Interviewer: The target is L-fucose mutarotase, with this sequence: MTEVDILADVNFPTSSICQCGPVEIRADGLGIPQLLEAILKLLPLDTYVESPAAVMELVPSDKERGLQTAVWKEYESILFRASCTKALAKIERFEFYERAKKAFAVVATGEMALYGNLILKKGVLALSPP

The starting nanobody, numbered sequentially along its chain, is: QVQLQESGGGLVQPGGSLRLSCAASGLPVYMLAMGWFRQAPGKEREFVAMIKWFGGRTDYADSVKGRFTISRDNGKNTVYLQMDSLKPEDTAVYYCAARDSPYSDISDPKYVDSWGQGTQVTVSS

This is the structural model for those sequences.
């Protein structure tokens, strides 16, 4: 069983997305890097998927402005230390929202970084031998 | 890619009302931060009101609070500015503005991605 969860920054439309099904969890006092690190100590990511972690790709206007996404480097560092060697996928904005609507939970955080939203696919059946 | 078309401007007496419309195409308005700016002759374009994506949280310039109301109709893909208790100081060209971004602060005009053509509002006797 693979559980898909969203760690949402302050700009994410959490309540609107959660009306479509996901459980809404409030963690307004936490940043996403700290929460990600804590989650990975408790639960592994799904090792059978190509991209167990994903961020929202910049829209064209923000790419043209040169908007920086420094928090993604923090995510990559945290994932690497947790032995996740697969790349951070980038998902187009509308597709990101469509995947979010199908998630198990959306965790609304206090993360202020632009483009800080993170999709995680958490593994449950990772014990199946190759 | 978002195109904006304003309508509803005109001449009105002080104390009167007008409703401006901004029809959007290219993206659904609930995915956009949308708003209104205005520019009087010889002045810089100034923020009037905005409505944020999805949940529709609104914000207003202090000079228009309590008199102007921004709203959105997702079915018509249109944003409205209801202007009540109009004053001569409200005379300006009003511009619809949109930002296609998860970052919703459009109070600074440099963050606006798309502008409408503008519609004249004149408040005089």
């Amino acid at each position: 069983m693979t559980e898909v969860d969203i760690l949402a920054d302050v700009n994410f439309p959490t309540s609107s997305i959660c009306q479509c099904g996901p459980v809404e969890i409030r963690a307004d006092g936490l940043g996403i890097p700290q929460l990600l690190e804590a989650i990975l100590k408790l639960l592994p990511l799904d090792t059978y998927v190509e991209s167990p972690a994903a961020v929202m790709e910049l829209v064209p206007s923000d790419k043209e402005r040169g908007l920086q996404t420094a928090v993604w480097k923090e995510y990559e560092s945290i994932l690497f230390r947790a032995s996740c060697t697969k790349a951070l996928a980038k998902i187009e904005r509308f597709e990101f929202y469509e995947r979010a609507k199908k998630a198990f939970a959306v965790v609304a955080t206090g993360e202020m970084a632009l483009y800080g939203n993170l999709i995680l696919k958490k593994g449950v059946l990772a014990l199946s031998p190759p | 890619q978002v195109q904006l078309q304003e309508s509803g401007g005109g001449l009105v007496q002080p104390g009167g009302s007008l409703r401006l419309s901004c029809a959007a195409s290219g993206l659904p308005v609930y995915m956009l931060a949308m708003g209104w700016f205005r520019q009087a002759p010889g002045k810089e374009r100034e923020f009037v009101a905005m409505i944020k994506w999805f949940g529709g949280r609104t914000d207003y310039a202090d000079s228009v609070k309590g008199r102007f109301t921004i709203s959105r109709d997702n079915g018509k893909n249109t944003v409205y500015l209801q202007m009540d208790s109009l004053k001569p100081e409200d005379t300006a060209v009003y511009y619809c503005a949109a930002r296609d971004s998860p970052y919703s602060d459009i109070s600074d005009p440099k963050y606006v991605d798309s502008w409408g053509q503008g519609t004249q509002v004149t408040v005089s006797s």

Designer: All structures and binding effects discussed here are predicted by computation, not measured in a laboratory.

Interviewer: What does F54G, in the binder's CDR2, do?

Designer: It is predicted to bind worse, so the parent sequence stands. Phe54 rests against the target's Pro13, Ser16 and Tyr97, and glycine has no side chain to cover that patch. Lost packing is a plausible cause, though the new design cannot be placed reliably on the target.

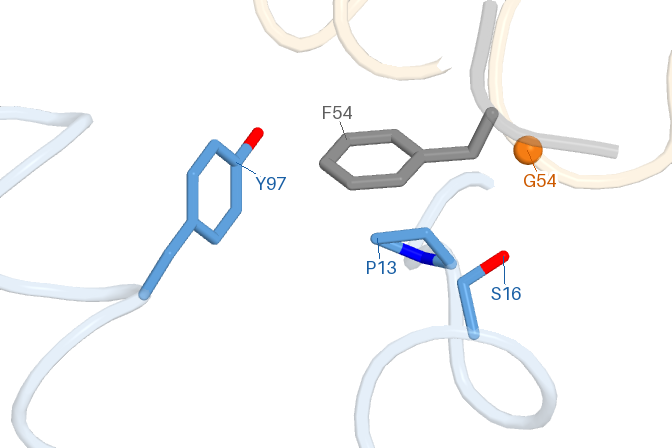
F54G is shown with the old side chain in gray, the new residue in orange, and target Pro13, Ser16 and Tyr97 in blue. In every panel, a dashed line is a polar contact in that particular model; the discussion ignores those that don't recur across predictions.

Interviewer: How about M31Q, in CDR1?

Designer: That design is predicted to bind better and becomes the parent sequence. Met31 touches target Phe94 and Tyr97 and makes a backbone hydrogen bond to Arg93; the more polar glutamine keeps only Phe94. Elsewhere, binder Trp53 takes over from Phe54 against target Tyr97, binder Pro102 reaches target Val59, and binder Leu27 leaves Phe94. The benefit may come from this rearrangement.

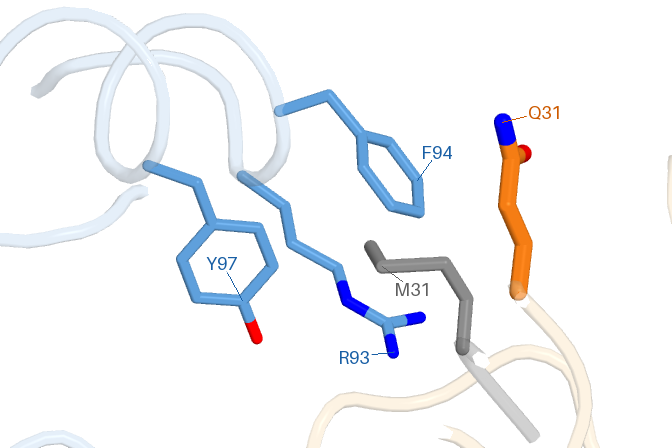
M31Q is shown beside target Arg93, Phe94 and Tyr97.

Interviewer: What if Y30V in CDR1 is combined with F54G?

Designer: Together they are predicted to stabilize the complex, and both carry forward. Position 30 has no lasting target contact before or after, and Gly54 gives up packing against target Pro13 and Ser16, so the contacts don't explain the gain. Phe54 may matter less now that Trp53 covers target Tyr97, but neither replacement can take the credit alone.

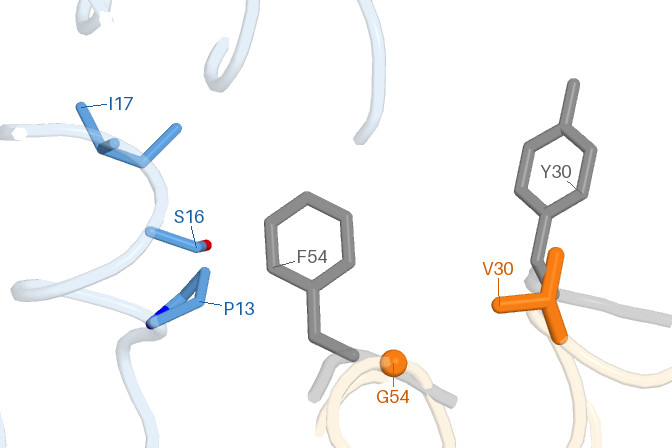
Y30V and F54G appear with target Pro13, Ser16 and Ile17.

Interviewer: And L32Y, also in CDR1?

Designer: It is predicted to bind far worse, so Leu32 stays. The leucine doesn't consistently touch the target, and the tyrosine design has no dependable bound structure. The larger ring might disturb the loop's shape.

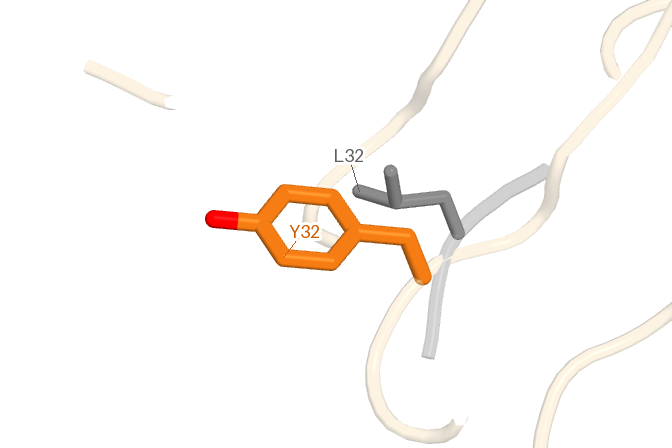
L32Y is shown with no target residue close enough to draw.

Interviewer: In CDR3, what happens with Y103I?

Designer: The design is predicted to bind better, and Ile103 joins the parent sequence. Tyrosine lies against target Asn11 and Leu114, whereas isoleucine lies against Leu114 and Tyr115. A compact, branched hydrocarbon seems to suit that largely nonpolar pair.

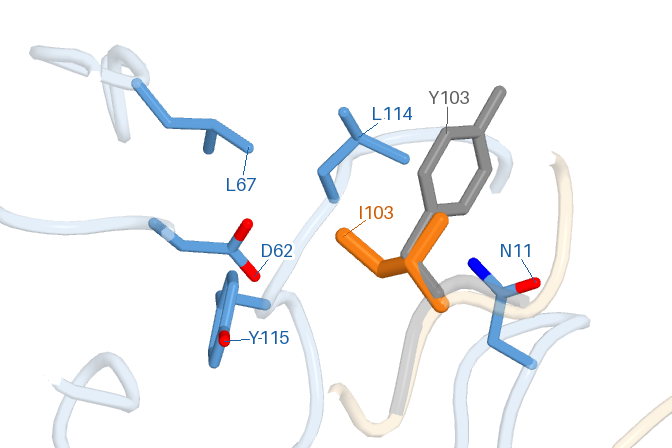
Y103I is shown among target Asn11, Asp62, Leu67, Leu114 and Tyr115.

Interviewer: What does R57S do in CDR2?

Designer: Predicted binding is essentially unchanged, and the parent sequence keeps Arg57. Neither residue holds a contact with the target, which fits the indifference to losing a charge here.

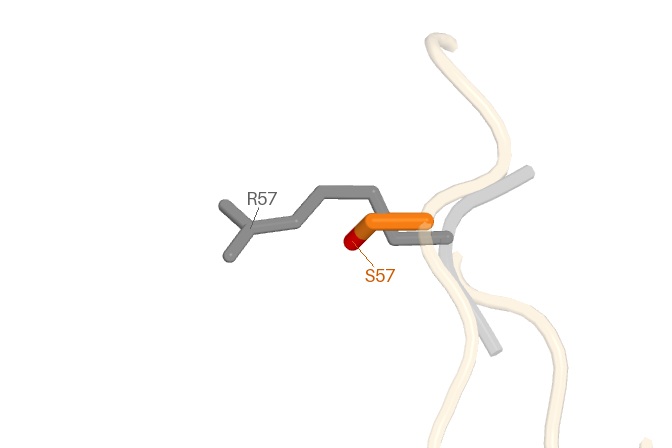
R57S appears with no target residue within drawing range.

Interviewer: How does L32Y fare now that Ile103 is present?

Designer: It is predicted to bind worse here too and is dropped. Neither leucine nor tyrosine settles against the target, so contacts offer no explanation. A penalty in both backgrounds suggests that Leu32 supports the binder's own structure.

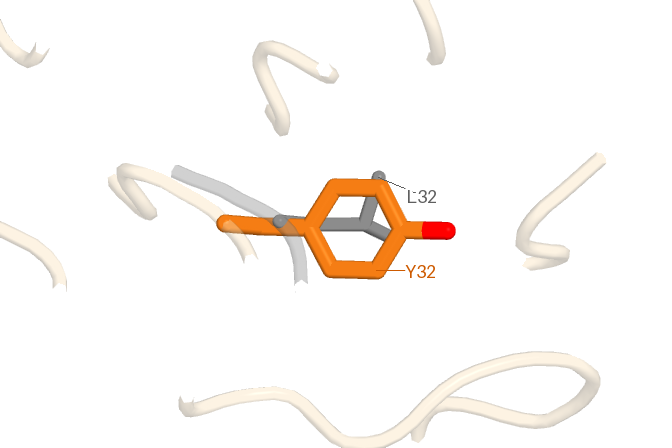
The close-up shows L32Y, with no target residue near enough to include.

Interviewer: What about R99I with S101A, both in CDR3?

Designer: The pair is predicted to destabilize the complex greatly and is not kept. Binder Arg99 forms a salt bridge with target Asp62, despite sitting near the positive Arg65. Binder Ser101 hydrogen-bonds to Asp62 too, and has a backbone bond to target Arg93. Nonpolar side chains cannot supply either bond to Asp62, a likely cause, although the new binding geometry is uncertain and the two effects can't be separated.

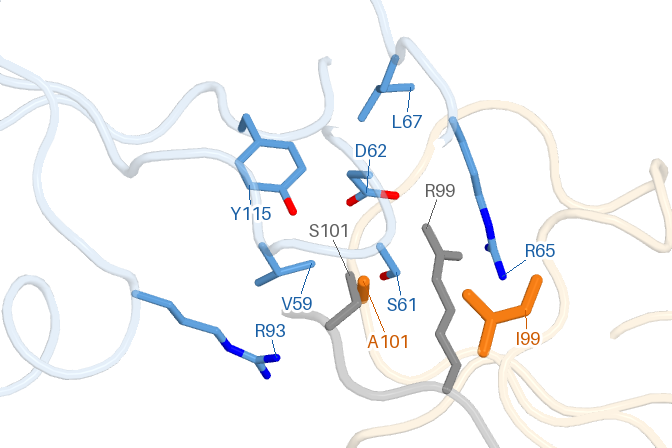
R99I and S101A are shown with target residues including Asp62, Arg65 and Arg93.

Interviewer: And D113S, further along CDR3?

Designer: That is predicted to bind much worse, so Asp113 remains. The aspartate hydrogen-bonds to target Ser61 and forms a salt bridge with Arg65. Serine, shorter and uncharged, only grazes Ser61, suggesting that polarity alone is not enough.

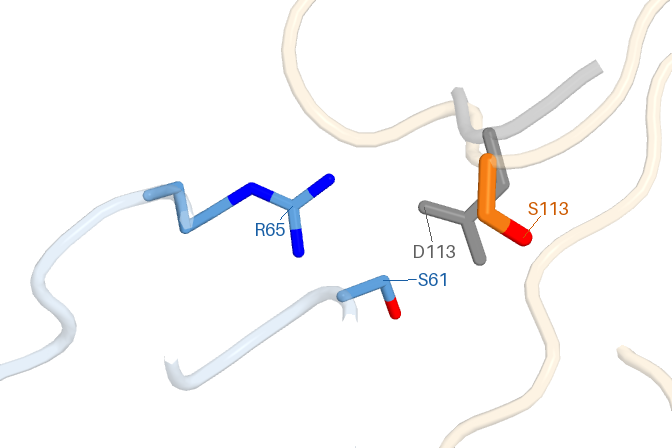
D113S appears beside target Ser61 and Arg65.

Interviewer: What comes of P28Q in CDR1 together with I103Y?

Designer: This design is predicted to bind far worse, and neither replacement is adopted. Pro28 has no regular target contact, and Gln28 just brushes target Phe94. Restoring Tyr103 keeps target Leu114 but loses Tyr115. That fits the earlier preference for isoleucine, though this pair alone can't apportion the loss.

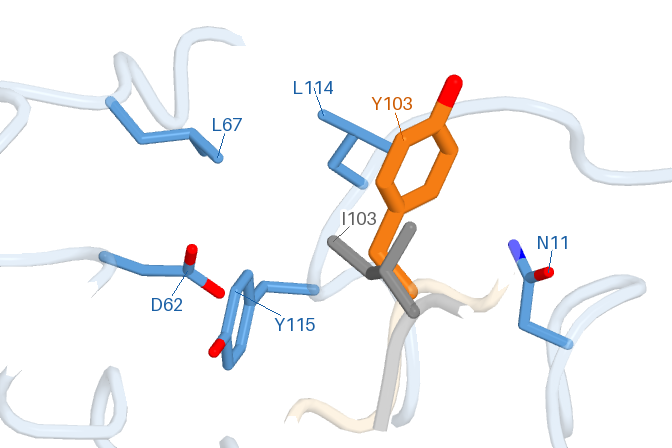
I103Y is shown with target Asn11, Asp62, Leu67, Leu114 and Tyr115.

Interviewer: Back in CDR3, what does D113W do?

Designer: It is predicted to destabilize the complex severely and is set aside. Tryptophan leans on target Ser61 and Arg65 and hydrogen-bonds to Asp62, but the Arg65 salt bridge and Ser61 hydrogen bond disappear. Binder Lys110 also loses its backbone bond to Arg65. With both a small and a large neutral residue faring poorly, the negative charge looks important.

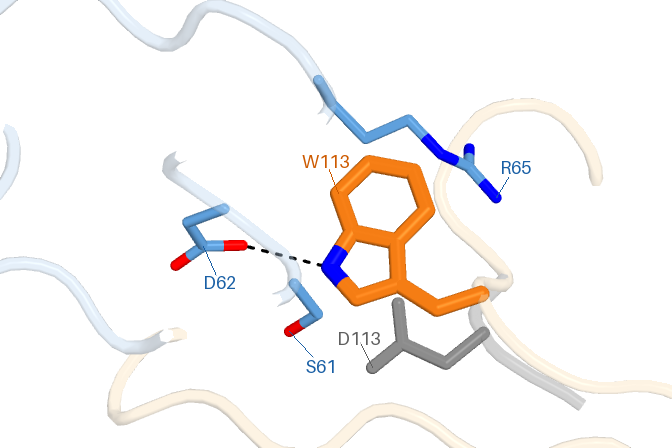
D113W is drawn with target Ser61, Asp62 and Arg65.

Interviewer: What about P28Q by itself?

Designer: Alone, it is predicted to bind worse, so Pro28 stays. Neither residue keeps in contact with the target here; perhaps proline's rigidity helps shape CDR1. The penalty is smaller than with I103Y added, suggesting that both replacements contribute in that pair.

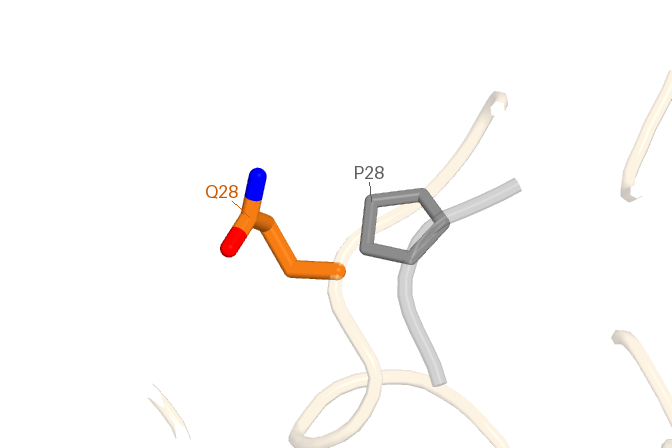
P28Q is shown with no target residue close enough to appear.

Interviewer: How does Y111Q in CDR3 turn out?

Designer: It is predicted to bind about as well, and the parent sequence retains Tyr111. The tyrosine rests against target Arg65, while the glutamine design has a backbone hydrogen bond to that residue instead. One interaction may offset the other.

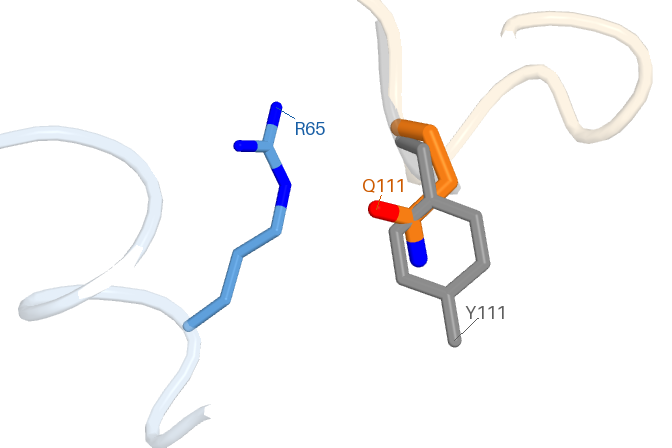
Y111Q appears next to target Arg65.

Interviewer: And I103A, in the same loop?

Designer: The alanine design is predicted to bind far worse, so isoleucine stays. Alanine still touches target Leu114 and Tyr115, but its methyl group presumably fills much less space. Binder Lys52 gains a hydrogen bond to target Asn11, and binder Trp53 meets target Arg93. Against that, binder Ser101 loses its backbone bond to Arg93, and Asp113 its hydrogen bond to target Ser61, so Ile103 may also help position CDR3.

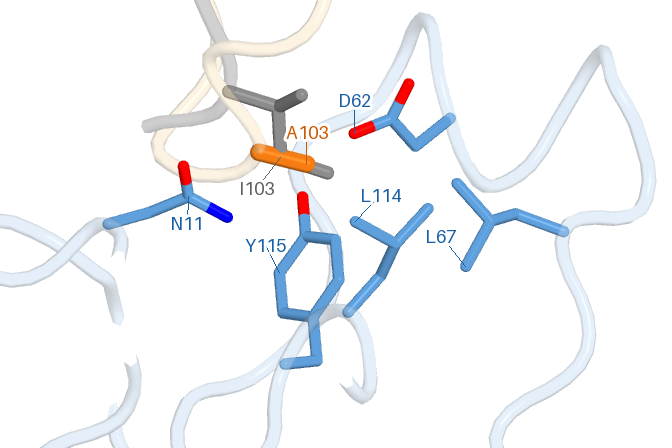
I103A is shown among target Asn11, Asp62, Leu67, Leu114 and Tyr115.

Interviewer: What happens next door with P102E?

Designer: It is predicted to destabilize the complex markedly and is discarded. Pro102 nestles among target Met56, Val59, Arg93 and Tyr115. Glutamate keeps Met56 and Arg93, touches Asn11, and hydrogen-bonds to Asn117 and the Phe12 backbone. However, it loses Val59 and Tyr115 and brings negative charge near target Asp9. Repulsion, lost packing and a looser loop probably outweigh the new bonds.

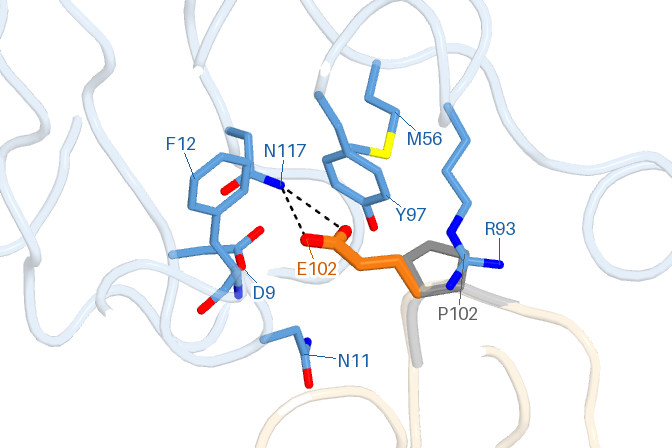
P102E appears with target residues including Asp9, Phe12, Met56, Arg93 and Asn117.

Interviewer: What about Q31L in CDR1 with K52S in CDR2?

Designer: They are predicted to bind worse together, leaving the parent sequence unchanged. Leu31 keeps the contact with target Phe94 and adds a backbone hydrogen bond to Arg93, while neither residue at position 52 has a persistent target partner. These contacts don't account for the decline, and either replacement could be responsible.

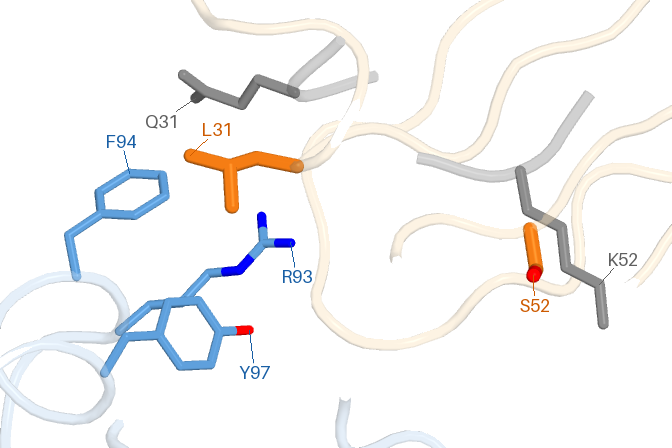
Q31L and K52S are shown with target Arg93, Phe94 and Tyr97.

Interviewer: What does S101K do in CDR3?

Designer: It is predicted to bind much worse, so Ser101 is retained. Serine has its hydrogen bond to target Asp62 and its backbone bond to Arg93. Lysine could in principle pair with Asp62, but no reliable bound arrangement emerges. It may be too long, or add too much positive charge near the target's arginines.

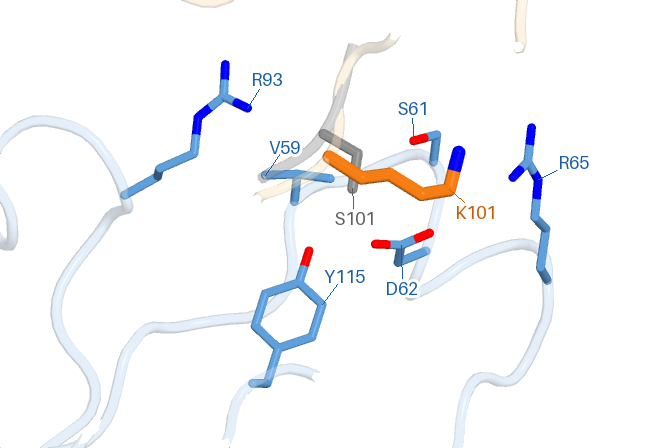
S101K is drawn with target residues including Asp62, Arg65 and Arg93.

Interviewer: Which design is best overall?

Designer: The one carrying Y30V, M31Q, F54G and Y103I. It is predicted to bind far better than the start, with moderate confidence in the modelled interface. Its sequence is: QVQLQESGGGLVQPGGSLRLSCAASGLPVVQLAMGWFRQAPGKEREFVAMIKWGGGRTDYADSVKGRFTISRDNGKNTVYLQMDSLKPEDTAVYYCAARDSPISDISDPKYVDSWGQGTQVTVSS

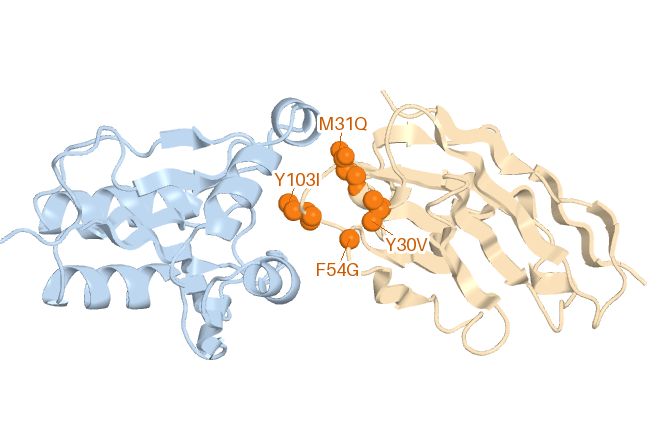
The whole final complex shows the target in pale blue, the binder in pale orange, and side chains that differ from the start as orange spheres.

Interviewer: So what does this target want from a binder?

Designer: The predictions favor an interface carried mainly by CDR3. Its nonpolar part needs Pro102 against target Met56, Val59 and Tyr115, and a medium-sized, branched Ile103 against Leu114 and Tyr115. Its polar part pairs the acidic Asp113 with target Ser61 and Arg65, and the basic Arg99 and small Ser101 with target Asp62. Binder Asp100 forms a salt bridge with target Arg93, though no replacement tests it. Outside CDR3, Gln31 meets target Phe94, and the aromatic Trp53 covers target Pro13 and Tyr97.

The predictions disfavor neutralizing Asp113, removing the partners of target Asp62, putting lysine at 101 or glutamate at 102, and exchanging Ile103 for alanine or tyrosine. They also favor keeping Pro28 and Leu32, which seem to matter without directly gripping the target.